# Design review: a nanobody against a Betaproteobacteria polymerase nucleotidyl transferase domain-containing protein

Target sequence: MLDLTPRQKAEVCAIVDAHLGRSRVRVFGSRAQRRAKPFSDLDLLVLGAPLGAALRGTLEEAFDESDLPFRVDIAEAALLSPAFRAAIEPQALPLG

Starting nanobody: QVKLEESGGGSVQAGGSLRLSCAASGHIDPGDVWGWFRQVPGKEREGVARISVGSGSTWYADSVRDRFTISQDNAKNTVYLQMNSLKLEDTAIYYCTLIKDKESPGADQEFVWGQGTQVTVSS

Backbone model:
């Protein structure tokens, strides 16, 4: 479903569950549309309330220190325009 | 339009070293990422190493970790791959890529590729 290897998915899930819980996270962009290249970003959509600077920074640091070959780009639904959110939410997939 | 030119490939005996270079013409942004890939004929390209232009954060494939080092010189728009303790399995065509930062969340990223340079490791 998602363009992630099992090892990559496990690492993403471990980081997300440590800080947020995977129910708050969806995947969109190329990895949700099964057209990603090996170093393509992973695009995450965080649902619900804004993260705040401290939690966002912690997540970014955790992903930077991970063994993932790609960058992880975090978009917060609460901070996106309603039009953009309406465009991506229907296409976003659960992390699993 | 950014264009990439690789250099530094060649033949070396196992255990030896080579240094690849890749220079970009055109603009490079802090959000861009340099990458090195390699390809054995008949197989798919595999990612070898990457470095984020702005942060300098690196990643290495398990097969090359501790033997290869990626680095960059921002003043020269150049990325390097220092390859030490070379093995027969490292024989491949090596490609540099510049992965352009995307314009909006979820957008496709443009990959700019070099022409490839042959690395041959012999016993």
């Amino acid at each position: 479903m998602l363009d992630l290897t099992p090892r990559q998915k496990a690492e993403v899930c471990a980081i997300v569950d440590a800080h947020l819980g995977r129910s708050r996270v969806r995947v969109f962009g190329s990895r949700a549309q099964r057209r990603a290249k090996p170093f393509s970003d992973l695009d995450l959509l965080v649902l619900g309330a804004p993260l705040g600077a401290a939690l966002r920074g912690t997540l970014e640091e955790a992903f930077d220190e991970s063994d993932l070959p790609f960058r992880v780009d975090i978009a917060e639904a609460a901070l996106l325009s309603p039009a953009f959110r309406a465009a991506i939410e229907p296409q976003a997939l659960p992390l699993g | 339009q950014v264009k990439l030119e690789e250099s530094g490939g060649g033949s070396v005996q196992a255990g030896g070293s080579l240094r690849l270079s890749c220079a970009a013409s055109g603009h490079i942004d802090p959000g861009d990422v340099w990458g090195w890939f390699r390809q054995v004929p008949g197989k798919e390209r595999e990612g070898v190493a990457r470095i984020s232009v702005g942060s300098g954060s690196t990643w290495y494939a398990d097969s090359v970790r501790d033997r290869f080092t990626i680095s960059q010189d921002n003043a020269k728009n150049t990325v390097y791959l220092q390859m030490n303790s070379l093995k027969l399995e490292d024989t491949a065509i090596y490609y540099c890529t510049l992965i352009k930062d995307k314009e909006s969340p979820g957008a496709d990223q443009e990959f700019v590729w070099g022409q490839g340079t042959q690395v041959t490791v012999s016993s």

The site centred on two target loops, one carrying Lys37, Phe39 and Asp41, the other running from Asp67 to Arg71. It also included the target's acidic Asp43 and Asp73 and aromatic Phe28 and Phe84. Numbering is sequential along each chain and follows no antibody scheme. All structures and outcomes were model predictions, and experiments might show otherwise.

## Trial 1: D108E

Binder Asp108, in CDR3, formed a salt bridge with target Arg35. The edit ranked level with the starting design, which remained the reference, meaning the best design so far. Glu108 kept the bridge, suggesting that either length of acid could reach.

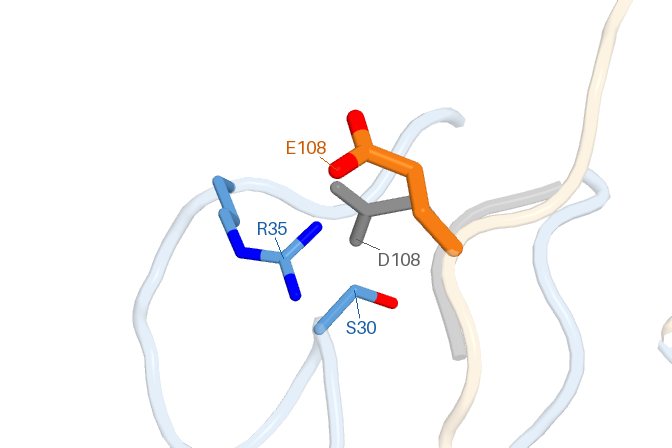
D108E with target Ser30 and Arg35, showing the old side chain in gray, the new in orange and target residues in blue. Dashes in these pictures mark polar contacts in a single prediction; the text counts only contacts that most of the models share.

## Trial 2: W59L

In CDR2, Trp59 lay against target Phe39, Asp67, Leu68 and Pro69 and hydrogen-bonded to the Asp67 backbone. Predicted affinity fell sharply, and the complex could not be modelled reliably. Leucine, smaller and lacking a side-chain hydrogen-bond donor, probably could not span both loops.

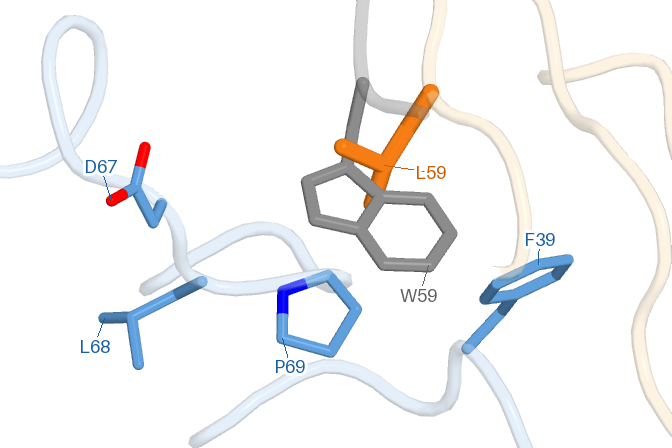
W59L with target Phe39, Asp67, Leu68 and Pro69.

## Trial 3: D32Q+V33A+Q109N

In CDR1, Asp32 had no lasting target contact, while Val33 rested on target Arg71. CDR3's Gln109 lay against target Asp41, hydrogen-bonding to its backbone and side chain. The combination ranked worse. Gln32 and Ala33 had no steady partners, and Asn109 lost the side-chain bond. Those lost contacts may have mattered, but the edits were not separated.

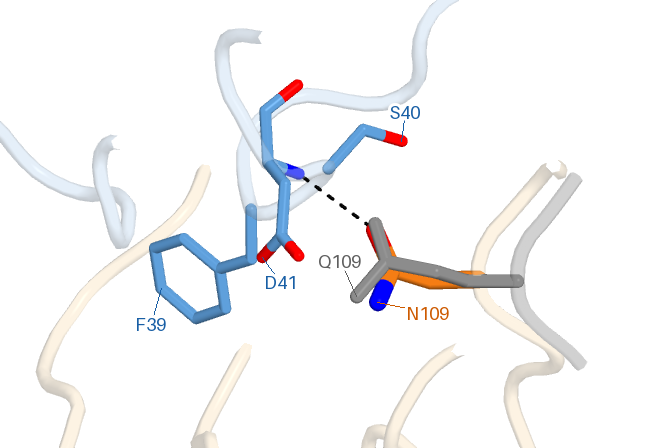
Q109N with target Phe39, Ser40 and Asp41.

## Trial 4: F111Q

Phe111, in CDR3, packed against target Lys37 and Phe39. The variant ranked far worse and had no dependable binding geometry. A polar amide was probably a poor substitute for a ring beside an aromatic group and lysine's hydrocarbon stem.

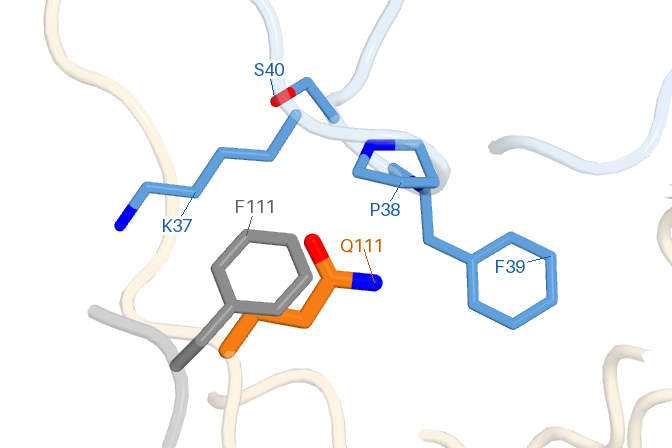
F111Q with target Lys37, Pro38, Phe39 and Ser40.

## Trial 5: R50I+D101H+F111I

CDR2's Arg50 touched target Phe39 and Pro69 and hydrogen-bonded to the Leu68 and Pro69 backbone. In CDR3, Asp101 paired with target Arg71, and Phe111 covered target Lys37 and Phe39. A large fall in predicted affinity followed, leaving the pose uncertain. Packing and polar contacts may both have suffered, so no single edit could be blamed.

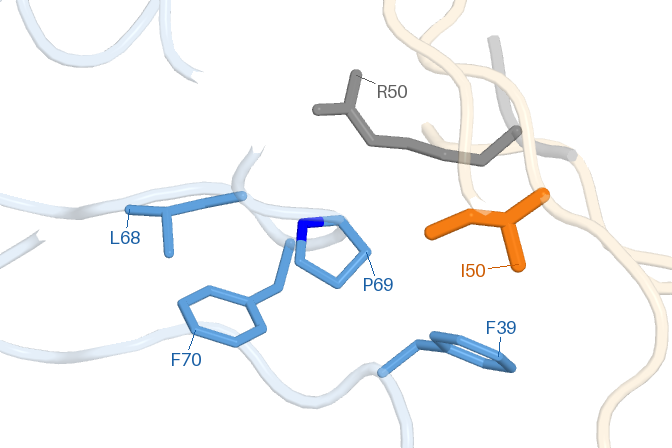
R50I with target Phe39, Leu68, Pro69 and Phe70.

## Trial 6: S52E+P105L+G106H

CDR2's Ser52 grazed target Arg71. In CDR3, Pro105 sat on target Phe28 and Phe84, and the Gly106 backbone hydrogen-bonded to target Asp43. This set ranked far worse and could not be placed with confidence. Replacing a proline-glycine pair may have disrupted a turn, though Glu52 could also have contributed.

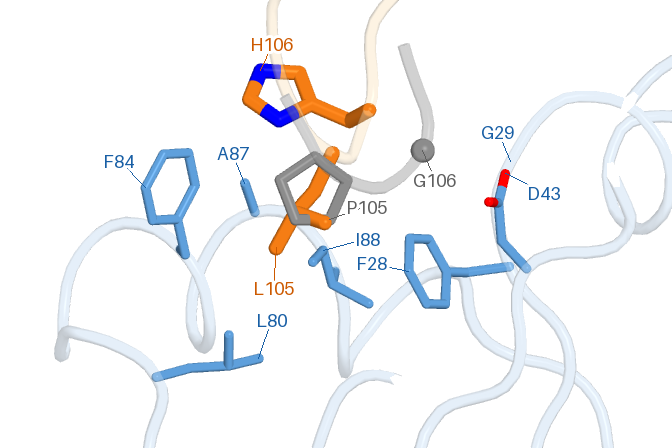
P105L+G106H with target residues including Phe28, Asp43 and Phe84.

## Trial 7: V33A+S104Y+Q109N

Binder Val33 touched target Arg71, binder Gln109 bonded to target Asp41, and CDR3's Ser104 had no regular partner. Predicted affinity rose, and this design became the reference.

Tyr104 packed against target Phe84, Asn109 kept the Asp41 bonds, and Ala33 let go of Arg71. Elsewhere, binder Ser57 gained a hydrogen bond to target Asp64, binder Arg50 traded its hydrogen bonds for packing on target Phe70, and binder Gly31 lost its bond to target Arg71. Aromatic packing was a plausible cause, since the other two edits had also appeared in trial 3, but S104Y was not tested alone.

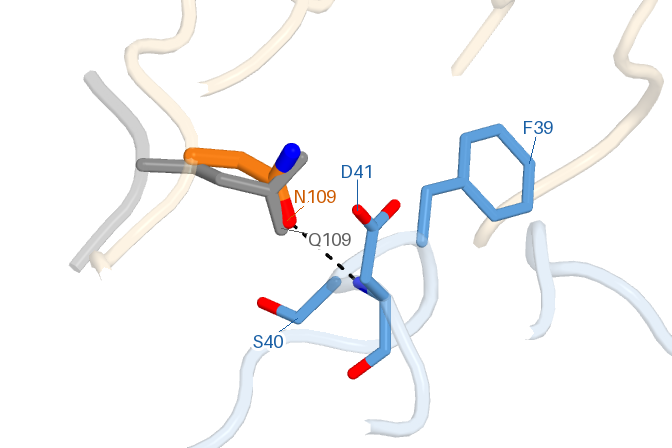
Q109N beside target Phe39, Ser40 and Asp41.

## Trial 8: D32Q

Binder Asp32 still had no steady hold on the target. Edited alone, it gave a design that ranked worse than the new reference. Gln32 found no partner either, so the contacts did not explain the fall.

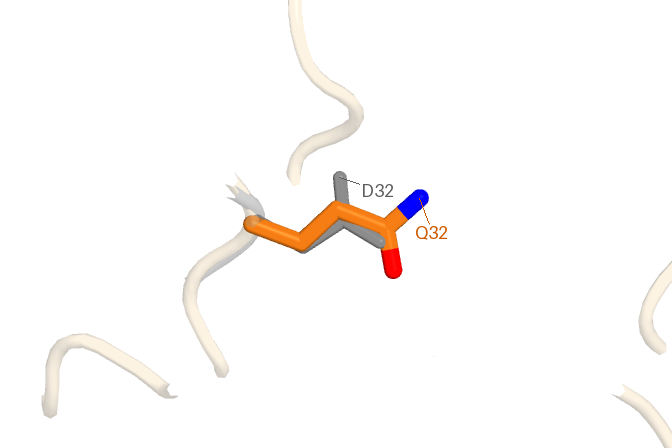
D32Q, with no target residue near enough to draw.

## Trial 9: E103S+Y104S+N109P

Within CDR3, Glu103 had no persistent contact, Tyr104 met target Phe84, and Asn109 bonded to target Asp41. Predicted affinity fell steeply, and no trustworthy pose emerged. Losing the ring, losing the amide or constraining the backbone with proline could each have contributed.

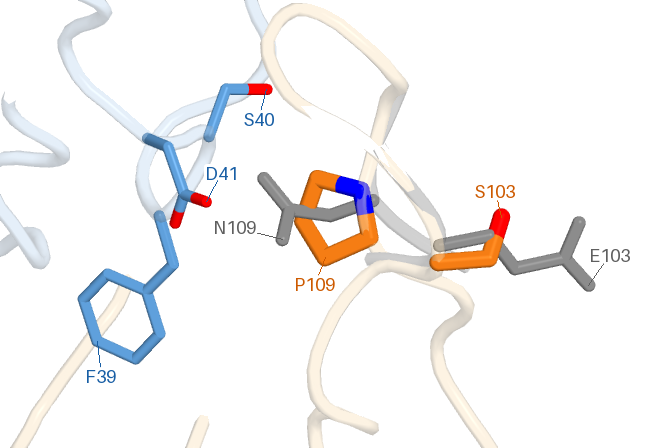
E103S+N109P with target Phe39, Ser40 and Asp41.

## Trial 10: E103P

Binder Glu103 lay between contacting residues without engaging the target itself. The proline variant ranked better and became the reference. Pro103 added no contact. It may have stiffened CDR3 in a shape suited to the site.

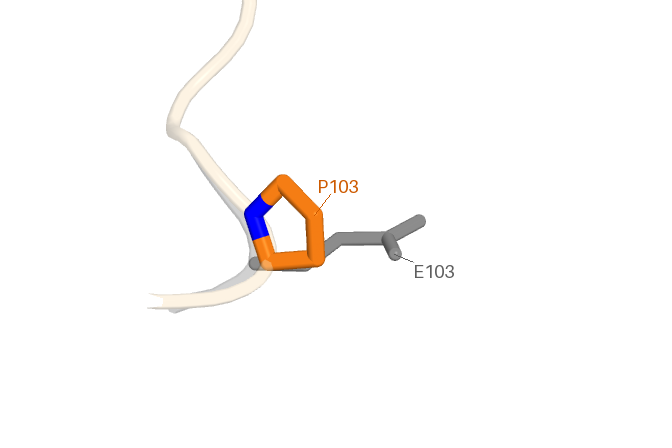
E103P, with no target residue within drawing range.

## Trial 11: D29L+D32Q+S57R

CDR1's Asp29 and Asp32 lacked stable contacts, while CDR2's Ser57 hydrogen-bonded to target Asp64. Predicted affinity fell. Arg57 nevertheless packed on target Asp64 and bonded to the backbone there and at Ser66, while Leu29 and Gln32 stayed unengaged. Binder Asp101 came near the like-charged target Asp41. That repulsion, or D32Q, may have outweighed any gain.

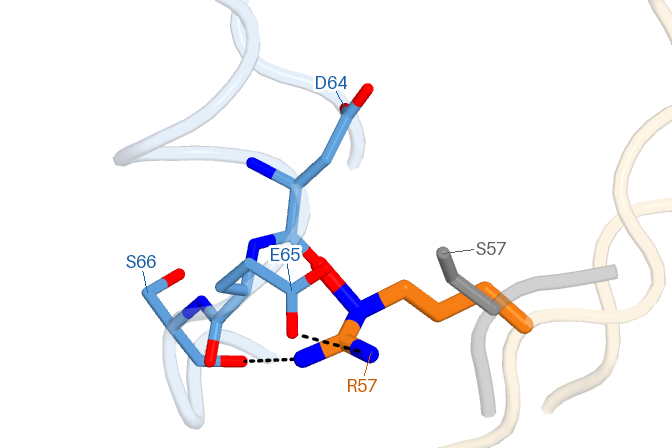
S57R with target Asp64, Glu65 and Ser66.

## Trial 12: A33V+P103D+N109T

Binder Ala33 and Pro103 had no steady partners, and Asn109 bonded to the backbone and side chain of target Asp41. The result ranked worse. Thr109 kept the backbone bond and touched target Ser40, Val33 brushed target Arg71, and Asp103 stayed free. Binder Gly31 and Arg50 regained hydrogen bonds, but CDR3 lost salt bridges to target Arg71 and Asp73 and a hydrogen bond to Asp43. This suggested a shifted loop, perhaps from removing the proline.

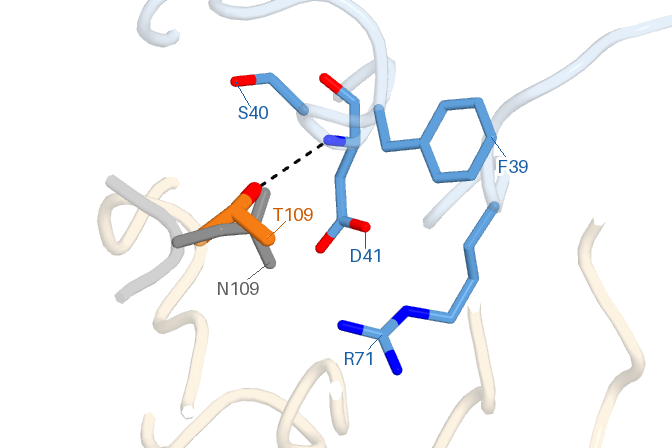
N109T with target Phe39, Ser40, Asp41 and Arg71.

## Trial 13: K100L

Lys100, in CDR3, made no sustained target contact. With leucine there, predicted affinity fell. Leu100 was equally unengaged, and the contacts offered no explanation.

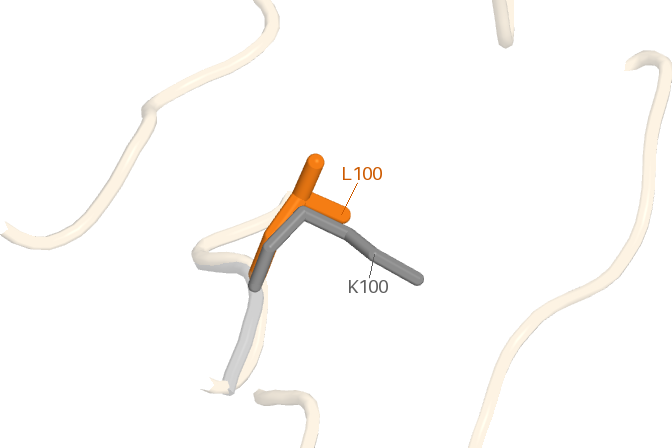
K100L, with no target residue close enough to show.

## Trial 14: K102P

CDR3's Lys102 lay against target Asp41 and formed salt bridges with Asp41, Asp43 and Asp73. The ranking hardly moved, and the reference stayed. Pro102 only skimmed target Asp41 and Arg71. The bridges may have been worth little after the cost of shedding water, or added rigidity may have offset their loss.

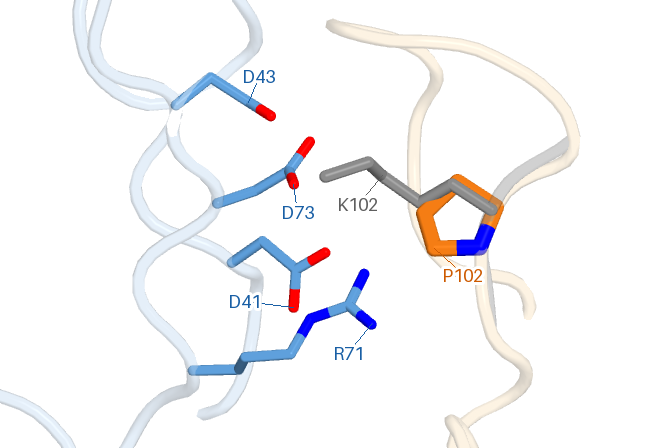
K102P with target Asp41, Asp43, Arg71 and Asp73.

## Trial 15: D29Y+D32Q+K100L

None of binder Asp29, Asp32 and Lys100 touched the target consistently. Predicted affinity rose, and all three edits entered the reference.

The new residues made no steady contacts either. Binder Lys102 gained packing on target Asp43, and binder Asp101 approached the like-charged target Asp41 and Asp73. Binder Tyr104, Pro105 and Gly106 lost contacts with target Phe84, Phe28 and Asp43, respectively. These shifts did not explain the rise. D32Q and K100L had each ranked worse alone, which pointed to Tyr29 or to a joint effect.

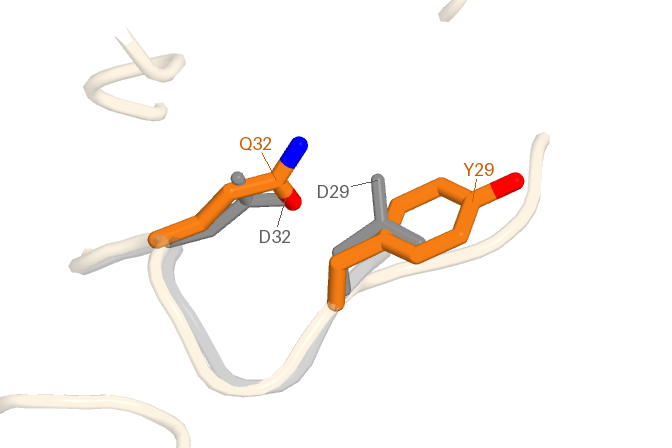
D29Y+D32Q, with no target residue near enough to draw.

## Trial 16: P30N

Pro30, in CDR1, had no regular target partner. Predicted affinity was essentially unchanged, and the edit was not kept. Asn30 stayed unengaged, although binder Gln32 reached target Asp41 and Arg71, and binder Tyr104 returned to target Phe84. Binder Asp101 moved clear of the target acids, while Lys102 lost its packing on target Asp43. These changes apparently balanced or mattered little.

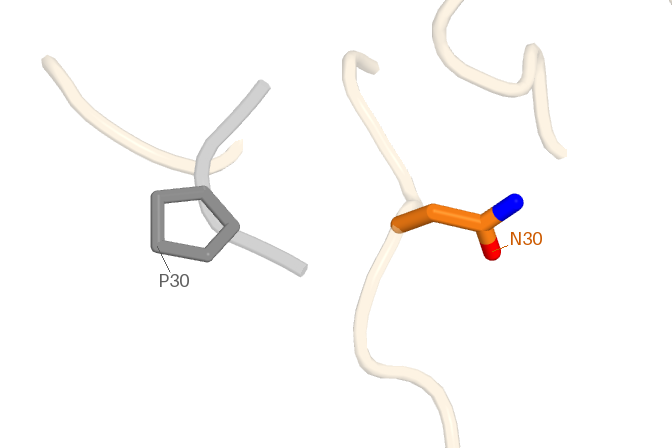
P30N, with the old binder laid onto the new pose and no target residue close enough to draw.

## The final design

The best design came from trial 15 and carried D29Y+D32Q+V33A+K100L+E103P+S104Y+Q109N. It ranked far better than the start, with a confidently predicted interface.

Final sequence: QVKLEESGGGSVQAGGSLRLSCAASGHIYPGQAWGWFRQVPGKEREGVARISVGSGSTWYADSVRDRFTISQDNAKNTVYLQMNSLKLEDTAIYYCTLILDKPYPGADNEFVWGQGTQVTVSS

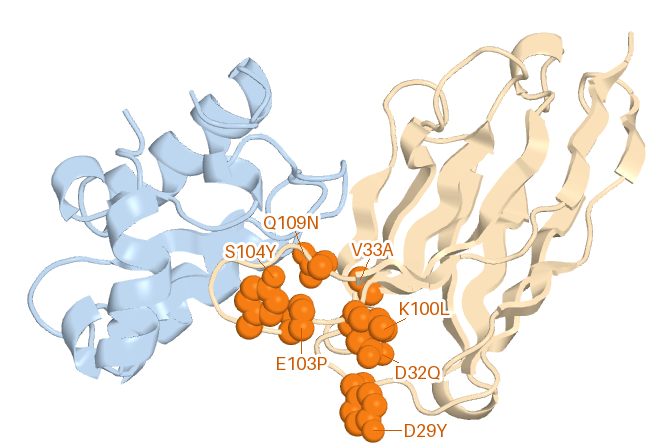
The final complex, with the target pale blue, the binder pale orange and side chains that differ from the start as orange spheres.

## What this target wants from a binder

The predictions favored enclosing target Phe39 with binder Phe37, Arg50, Trp59, Ile99 and Phe111. The clearest evidence supported keeping large aromatics at 59 and 111, where single replacements caused large falls in predicted affinity.

Polar contacts surrounded this core. Binder Asn109 bonded to target Asp41, and binder Ser57 to target Asp64. Binder Asp62, Arg65, Asp101 and Asp108 paired with target Arg7, Asp67, Arg71 and Lys37, respectively. Binder position 108 accepted either acid, and Lys102 was replaceable by proline despite its salt bridges.

Away from direct contact, the predictions favored binder Pro103, and Tyr29, Gln32 and Leu100 as a set. Tyr104 arrived in a favorable combination, though its contact did not last. They disfavored D32Q or K100L alone, and strongly disfavored the combinations that replaced Arg50, removed the Pro105-Gly106 pair or put proline at 109.